Scientist: How does a small protein grip an exposed strand, where backbone groups need hydrogen bonds and aromatic side chains lie among charged ones? That is the problem posed by this site on a PAS domain S-box-containing protein from Rhodococcus.

The target sequence is: MTGPSRGLSPEEYRHLLSRNPIAMMVHDQNSRLLEANQACAHLLGYSLTEILRLDARDLVHPDDHVERDRETDALMSGAVDSVSASARKLLRKDGETLWVQASKSVIRGDNFGKIMVFFDKSWTFEVWREGETRA

The starting 80-residue minibinder is: SLSEEEIKRKLKAAAKKSREKIYPEFGSKIKGIKVHLFQNFAILEVILDDNGKKRIVEYLLYLDENGEPVLEKIRDTILN

Predicted structure:
């Protein structure tokens, strides 16, 4: 159980994270989801109830499983405490792929570490042969 | 050194300029280049019709320590 900052109880802290407009999840050493906010569920096309039944690994496109697993192992082993600005290809519920910027950090407490993940969505545009983008 | 906004501006400009490397390699097979711009990098998805099959070539675009753009091919996949 993570402790609050000096001004926040655990429940207040959870409330703050749940209202964060940036997609966030927490998973354990086996990638089982422990927490997810509404922004995360919405980004991936799930209800909150649905996404909390999944493993974090299942949300990652198979193309990225090897690199994702390597990152998870490095975080869990203590080789690194965080991974910033990692490009990750995710799967939405409808099967569409979604690129995100993932930022991860280890939360260490009374037992095995947990990984907090933030996802940022891209600004997406097309580029044409003649060199111009139409926004 | 570079501000958040300047990084995004340089990445956006580099993404547009990357067509000069991509179009000669693939030519008329290209059906589109989609750019996913993030704070610290961009992903370019080059969508191709390769002899009737959909093909996607993915690139990572980021700025090196000197602020110069780097374009690296990540994957090249032919879809069924």
């Amino acid at each position: 159980m993570t402790g609050p900052s000096r001004g926040l109880s655990p429940e207040e802290y959870r409330h703050l994270l749940s209202r964060n407009p940036i997609a966030m999840m927490v998973h354990d050493q086996n990638s089982r989801l422990l927490e997810a906010n509404q922004a995360c569920a919405h980004l991936l096309g799930y209800s909150l109830t649905e996404i909390l039944r999944l493993d974090a690994r299942d949300l990652v496109h198979p193309d990225d499983h090897v690199e994702r697993d390597r990152e998870t192992d490095a975080l869990m082993s203590g080789a690194v405490d965080s991974v910033s600005a990692s490009a990750r290809k995710l799967l939405r519920k409808d099967g569409e792929t979604l690129w995100v910027q993932a930022s991860k950090s280890v939360i260490r407490g009374d037992n095995f570490g947990k990984i907090m993940v933030f996802f940022d969505k891209s600004w997406t545009f097309e580029v044409w042969r003649e060199g111009e983008t139409r926004a | 050194s570079l501000s958040e906004e300047e990084i995004k501006r340089k990445l956006k400009a580099a993404a547009k300029k990357s067509r000069e490397k991509i179009y000669p390699e693939f030519g008329s097979k290209i059906k589109g280049i989609k750019v996913h711009l993030f704070q610290n990098f961009a992903i370019l998805e080059v969508i191709l019709d390769d002899n009737g099959k959909k093909r996607i070539v993915e690139y990572l675009l980021y700025l090196d320590e000197n602020g110069e753009p780097v374009l690296e091919k990540i994957r090249d996949t032919i879809l069924n």

Colleague: All the structures and binding outcomes we discuss come from computation, and none is a measurement. The binder's first strand pairs with target Trp123, Phe125 and Val127, with its first helix alongside. The loop after that strand lies by target Gln101, while binder Glu58 forms a salt bridge with target Lys89, and binder Arg75 with target Asp63 and Asp64.

Scientist: With that design as the baseline, what does Arg19Gln/Tyr23Leu/His36Tyr do to the binder?

Colleague: It is predicted to be deleterious, so the baseline stays. The shorter helix side chains lose hydrogen bonds to the backbone of target Trp128 and Arg129. On the strand, Tyr36 touches target Thr124 but lacks histidine's hydrogen bond to it. Any of these losses could matter.

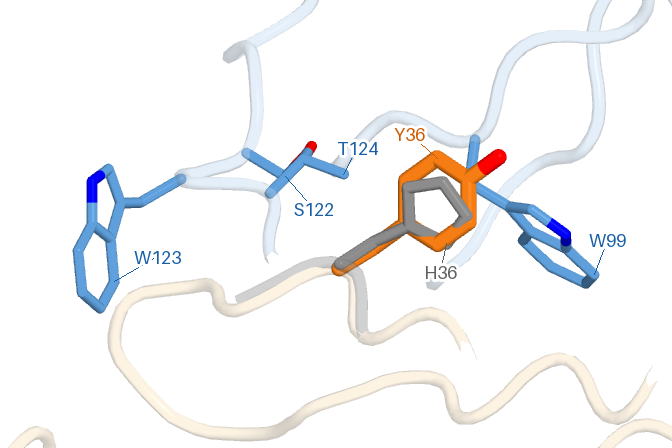
His36Tyr near target Trp99, Ser122 and Thr124, with the old side chain gray, the new one orange and target residues blue. The close-ups each come from a single predicted structure, whose polar contacts are dashed; some don't hold up in repeat predictions, and the text doesn't count them.

Scientist: What about Gly32Leu/Phe38Trp?

Colleague: This mutant comes out ahead in the prediction and becomes the baseline. Leu32 gives the first strand a side chain that reaches target Glu126 and Arg129. In the loop, Trp38 keeps most of phenylalanine's packing and, with an indole NH to offer, hydrogen-bonds to the backbone of target Asp120. Either substitution could supply the gain.

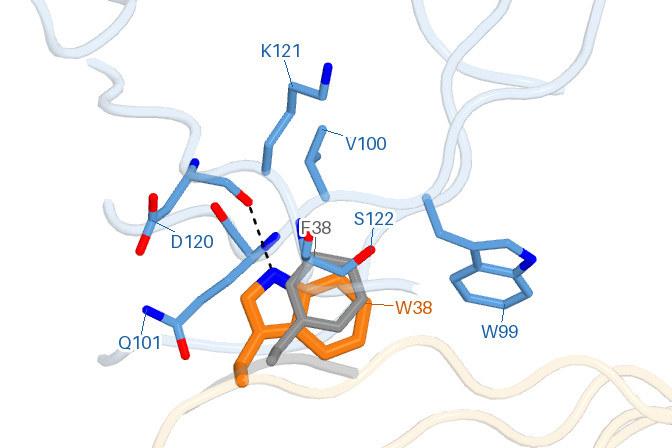
Phe38Trp among target Trp99, Gln101, Asp120 and Ser122.

Scientist: And Arg19Trp/Trp38Phe?

Colleague: That is expected to hurt, and we leave it. Trp19 rests against target Trp128 but loses arginine's hydrogen bond to the target's Val127 backbone, while Phe38 gives up the bond to target Asp120. Packing alone apparently does not replace these polar contacts.

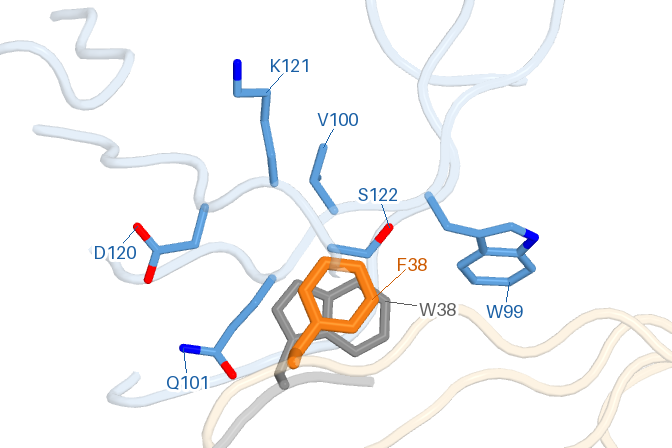
Trp38Phe beside target Trp99, Gln101 and Asp120.

Scientist: How does Lys12Leu/Lys34Tyr/Arg75Phe fare?

Colleague: It is far less likely to bind, by the model, and is dropped. No reliable complex emerges, so I can only describe what is replaced. Binder Lys12 lies against target Trp123 and Phe125, and binder Lys34 against target Thr124. Phenylalanine cannot reproduce Arg75's salt bridges to target Asp63 and Asp64, a plausible cost.

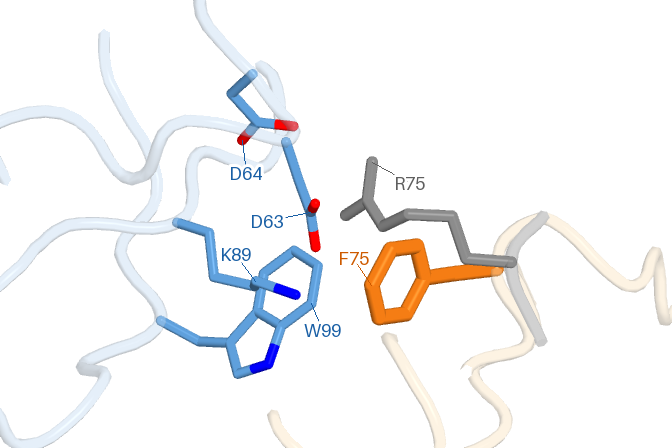
Arg75Phe overlaid on the baseline pose, near target Asp63, Asp64 and Lys89.

Scientist: What happens with Arg19Trp/Arg75Met?

Colleague: It also falls far behind in the prediction, with no dependable placement on the target. It removes both the helix arginine that bonds to target Val127 and the fourth-strand arginine that meets the target's aspartates. Their contributions cannot be separated here, and both stay in the baseline.

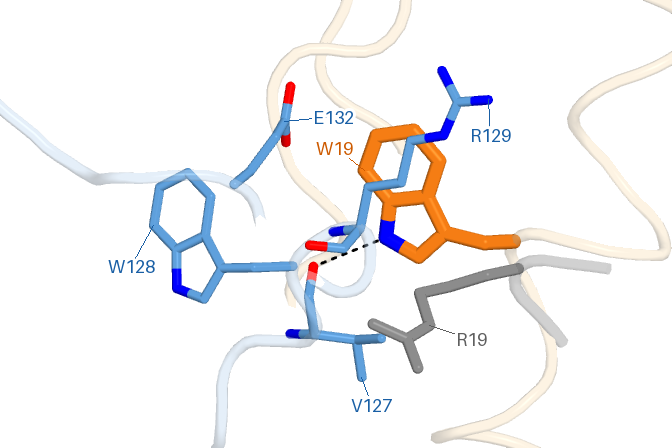
Arg19Trp with target Val127, Trp128 and Arg129.

Scientist: Next, Ile30Leu/Leu32Tyr?

Colleague: That is predicted to be neutral and is not carried forward. Leu30, in a loop, meets target Trp128 as isoleucine does. Tyr32 keeps contact with target Arg129 but not Glu126, suggesting some latitude at this position.

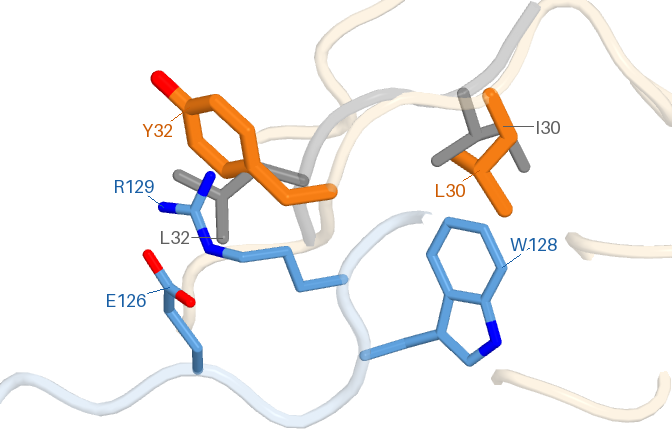
Leu32Tyr and Ile30Leu alongside target Glu126, Trp128 and Arg129.

Scientist: What does Lys16Glu/Glu58Ala do?

Colleague: It is expected to hurt badly and is set aside. The bound arrangement is uncertain. In the baseline, helix residue Lys16 leans on target Phe125, while Glu58, on the third strand, pairs with target Lys89 and touches target Trp99. The charge reversal, the missing salt bridge or both could be responsible.

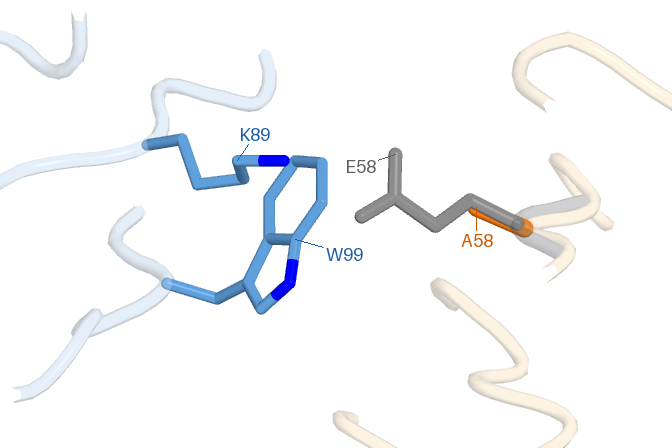
Glu58Ala superimposed on the baseline pose, beside target Lys89 and Trp99.

Scientist: And Lys12Tyr/Ser18Tyr/Trp38Tyr?

Colleague: This one is predicted to be strongly deleterious, so the baseline holds. Tyr12 still meets target Trp123 and Phe125, and binder position 18 makes no lasting contact either way. Tyr38 loses target Asp120 and Lys121, bonding instead to the backbone of target Trp99 and Val100. That shift may be costly, though it is not isolated.

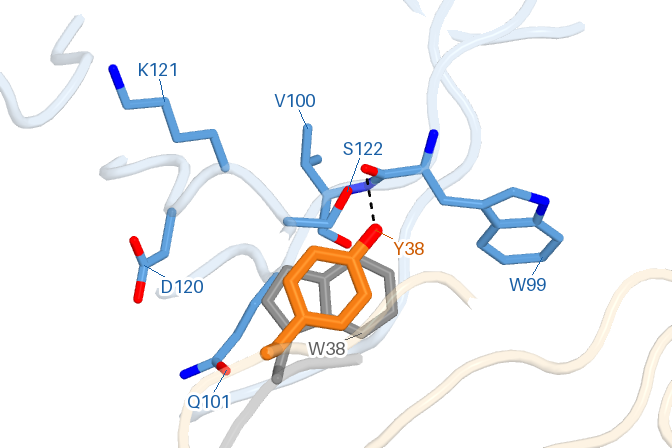
Trp38Tyr with target Trp99, Val100, Asp120 and Lys121.

Scientist: How about Trp38Phe/Phe41Tyr/Arg75Lys?

Colleague: By the model, it is much less likely to bind, and it is discarded. Phe38 loses the bond to target Asp120. Tyr41 bonds to the backbone of target Ala87 but leaves target Ala85, Ser86 and Gln101. Lys75 pairs with target Asp63 but no longer Asp64. Each substitution looks conservative, yet each sheds contacts.

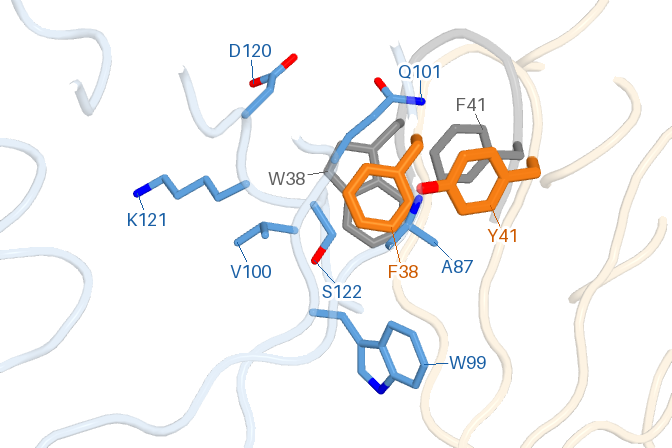
Trp38Phe and Phe41Tyr near target Ala87, Gln101 and Asp120.

Scientist: What comes of Lys31His/Lys34Trp?

Colleague: It comes out far behind in the prediction, with no trustworthy pose, so both first-strand lysines stay. Lys31 holds target Glu130 through backbone pairing and a salt bridge, and a mostly uncharged histidine would be a poor partner for that acid. Tryptophan's bulk near target Thr124 might also interfere.

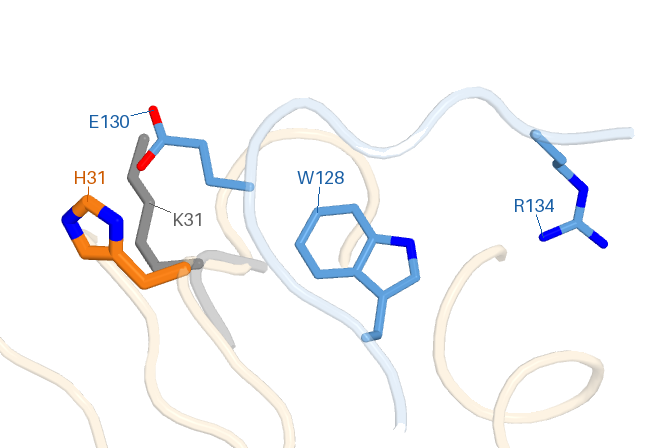
Lys31His near target Trp128, Glu130 and Arg134.

Scientist: And Leu32Ala/Glu45Asp?

Colleague: That is expected to hurt and is not kept. Ala32 only grazes the target's Glu126 and Arg129, where leucine packs, and binder Arg19 loses its bond to target Val127. Asp45, on the second strand, gains a hydrogen bond to target Trp99, but this apparently does not compensate.

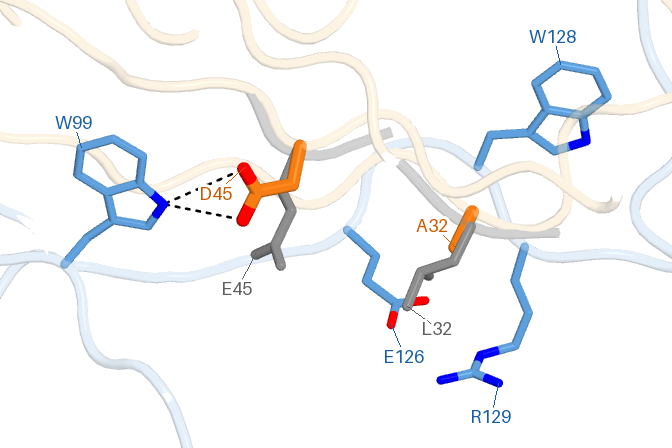
Leu32Ala and Glu45Asp with target Trp99, Glu126 and Arg129.

Scientist: What about Ser28Thr/Leu32Ile/Ile33Gln?

Colleague: It is predicted to be strongly deleterious, leaving the baseline unchanged. The contacts do not explain why. Binder position 28 stays off the interface, Ile32 keeps leucine's partners, and Gln33 still pairs with target Val127 and Trp128. My guess is that a polar amide suits those nonpolar side chains poorly.

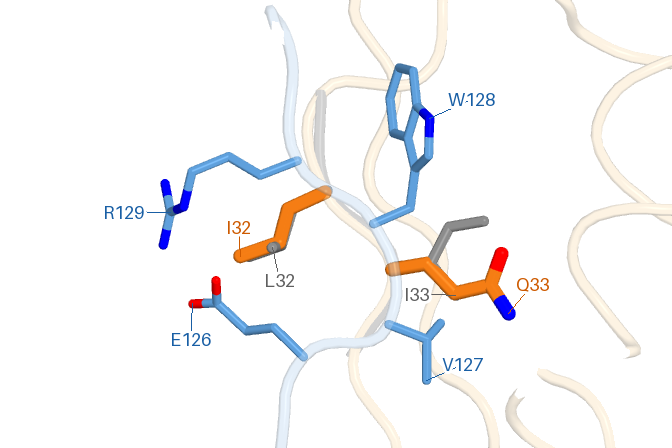
Ile33Gln and Leu32Ile along target Glu126, Val127, Trp128 and Arg129.

Scientist: How does Phe41Met/Ile43Val do?

Colleague: It is more likely to bind, by the model, and becomes the baseline. Both residues actually touch less: Met41 in the loop keeps target Ser86, and Val43 on the second strand keeps target Trp99. However, binder Trp38 now reaches target Ala87, though it leaves Lys121, and binder Asn40 gains a hydrogen bond to target Gln101. Less bulk may let the loop settle better.

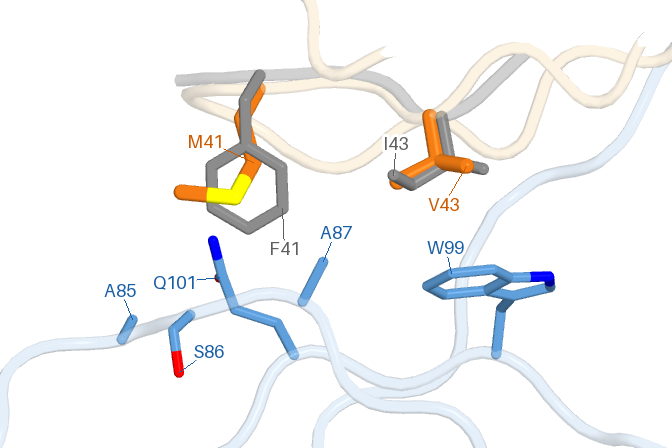
Phe41Met and Ile43Val near target Ser86, Ala87, Trp99 and Gln101.

Scientist: Then Ala14Ser/Asn40Ser?

Colleague: It comes out level in the prediction, so we keep the baseline. Helix position 14 has no stable target contact before or after. Ser40 only brushes target Gln101, suggesting that asparagine's hydrogen bond there is dispensable.

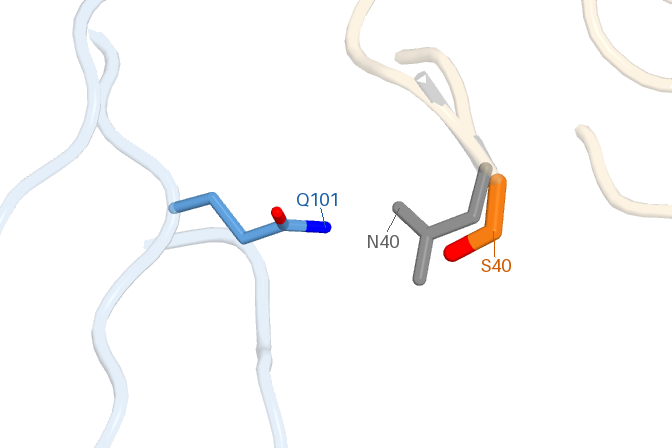
Asn40Ser beside target Gln101.

Scientist: What does Arg19Tyr/Lys34Gln/Glu58Pro give?

Colleague: It is expected to hurt greatly and is rejected. Gln34 contacts target Thr124, but Tyr19 loses the bond to target Val127. Pro58 cannot pair with target Lys89, and binder Arg75 loses its salt bridge to target Asp63. Proline also lacks a backbone NH and may distort the third strand.

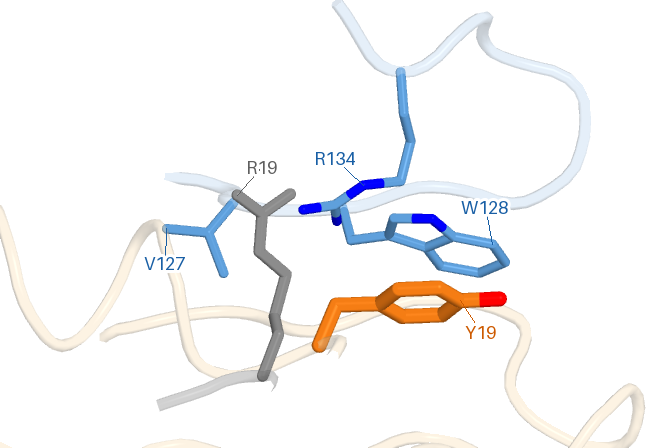
Arg19Tyr near target Val127, Trp128 and Arg134.

Scientist: And Lys8Arg/Leu37Met?

Colleague: The pair is predicted to be neutral and is not adopted. Met37 preserves backbone pairing with target Trp123 and packing against target Phe125. It stops packing against that tryptophan, but Arg8 reaches it from the helix, perhaps offsetting the loss.

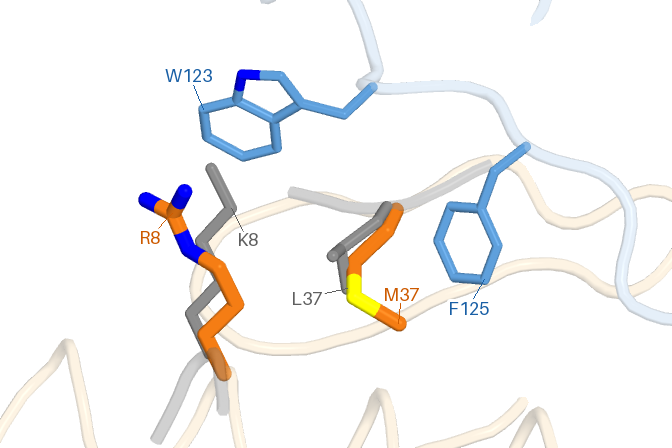
Leu37Met and Lys8Arg with target Trp123 and Phe125.

Scientist: What about Arg9Glu/Ile30Leu/Trp38Thr?

Colleague: This mutant is predicted to be beneficial and becomes the baseline. Thr38 gives up tryptophan's contacts with target Ala87, Trp99 and Asp120 but hydrogen-bonds to target Gln101. The binder's loop backbone gains bonds too, from Gln39 to target Asp120 and from Asn40 to target Gln101, so a smaller residue may let it approach more closely. Leu30 still meets target Trp128 and Glu9 has no regular target partner, but either could contribute.

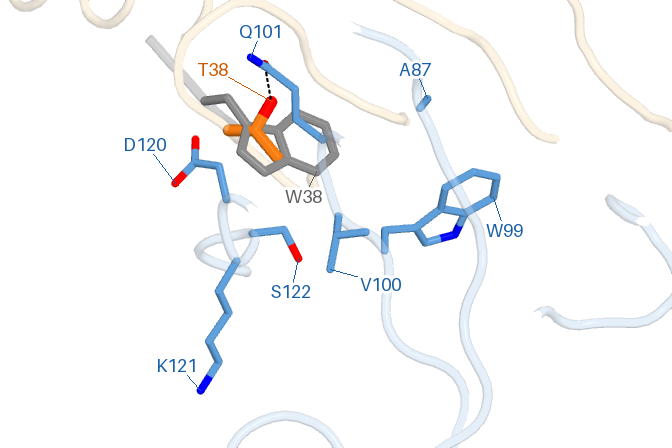
Trp38Thr among target Val100, Gln101, Asp120 and Ser122.

Scientist: Which design is best overall?

Colleague: That one. It carries Arg9Glu/Ile30Leu/Gly32Leu/Phe38Thr/Phe41Met/Ile43Val relative to the start and comes out far ahead of it in the prediction, with a confidently modelled interface.

Its sequence is: SLSEEEIKEKLKAAAKKSREKIYPEFGSKLKLIKVHLTQNMAVLEVILDDNGKKRIVEYLLYLDENGEPVLEKIRDTILN

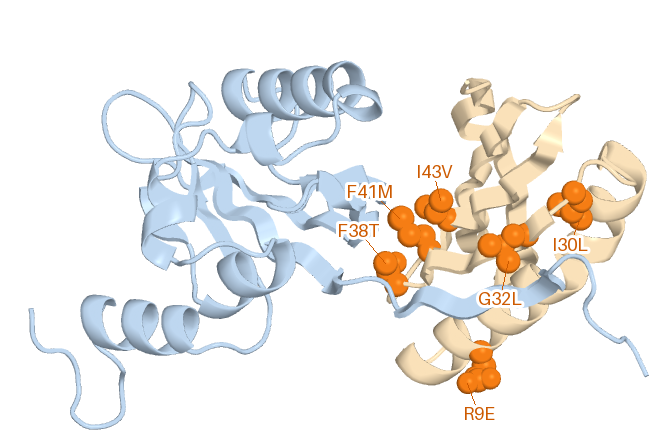
The whole final complex, with the target pale blue, the binder pale orange and side chains that differ from the start as orange spheres.

Scientist: So what does this target want from a binder?

Colleague: The substitutions come in groups, so preferences at single positions are inferences. The predictions favor a strand whose residues 31, 33, 35 and 37 pair with the target backbone between Trp123 and Glu130. Nonpolar side chains at binder 33, 35 and 37 cover target Trp123, Phe125, Val127 and Trp128, and binder 32 seems to want something larger than alanine, such as leucine.

Around that strand, they favor keeping binder Arg19 for the target backbone, and matching charges: binder Lys31 with target Glu130, binder Glu58 with target Lys89, and binder Arg75 with target Asp63 and Asp64. In the binder's loop, they favor hydrogen bonds to target Gln101 and Asp120, with Thr38 in the best design, Trp38 as an alternative, and the less bulky Met41 and Val43 nearby.

They argue against removing those charged partners, putting aromatics at binder 19 or glutamine at 33, and assuming that any new hydrogen bond will help, as the Tyr38 and Tyr41 mutants caution.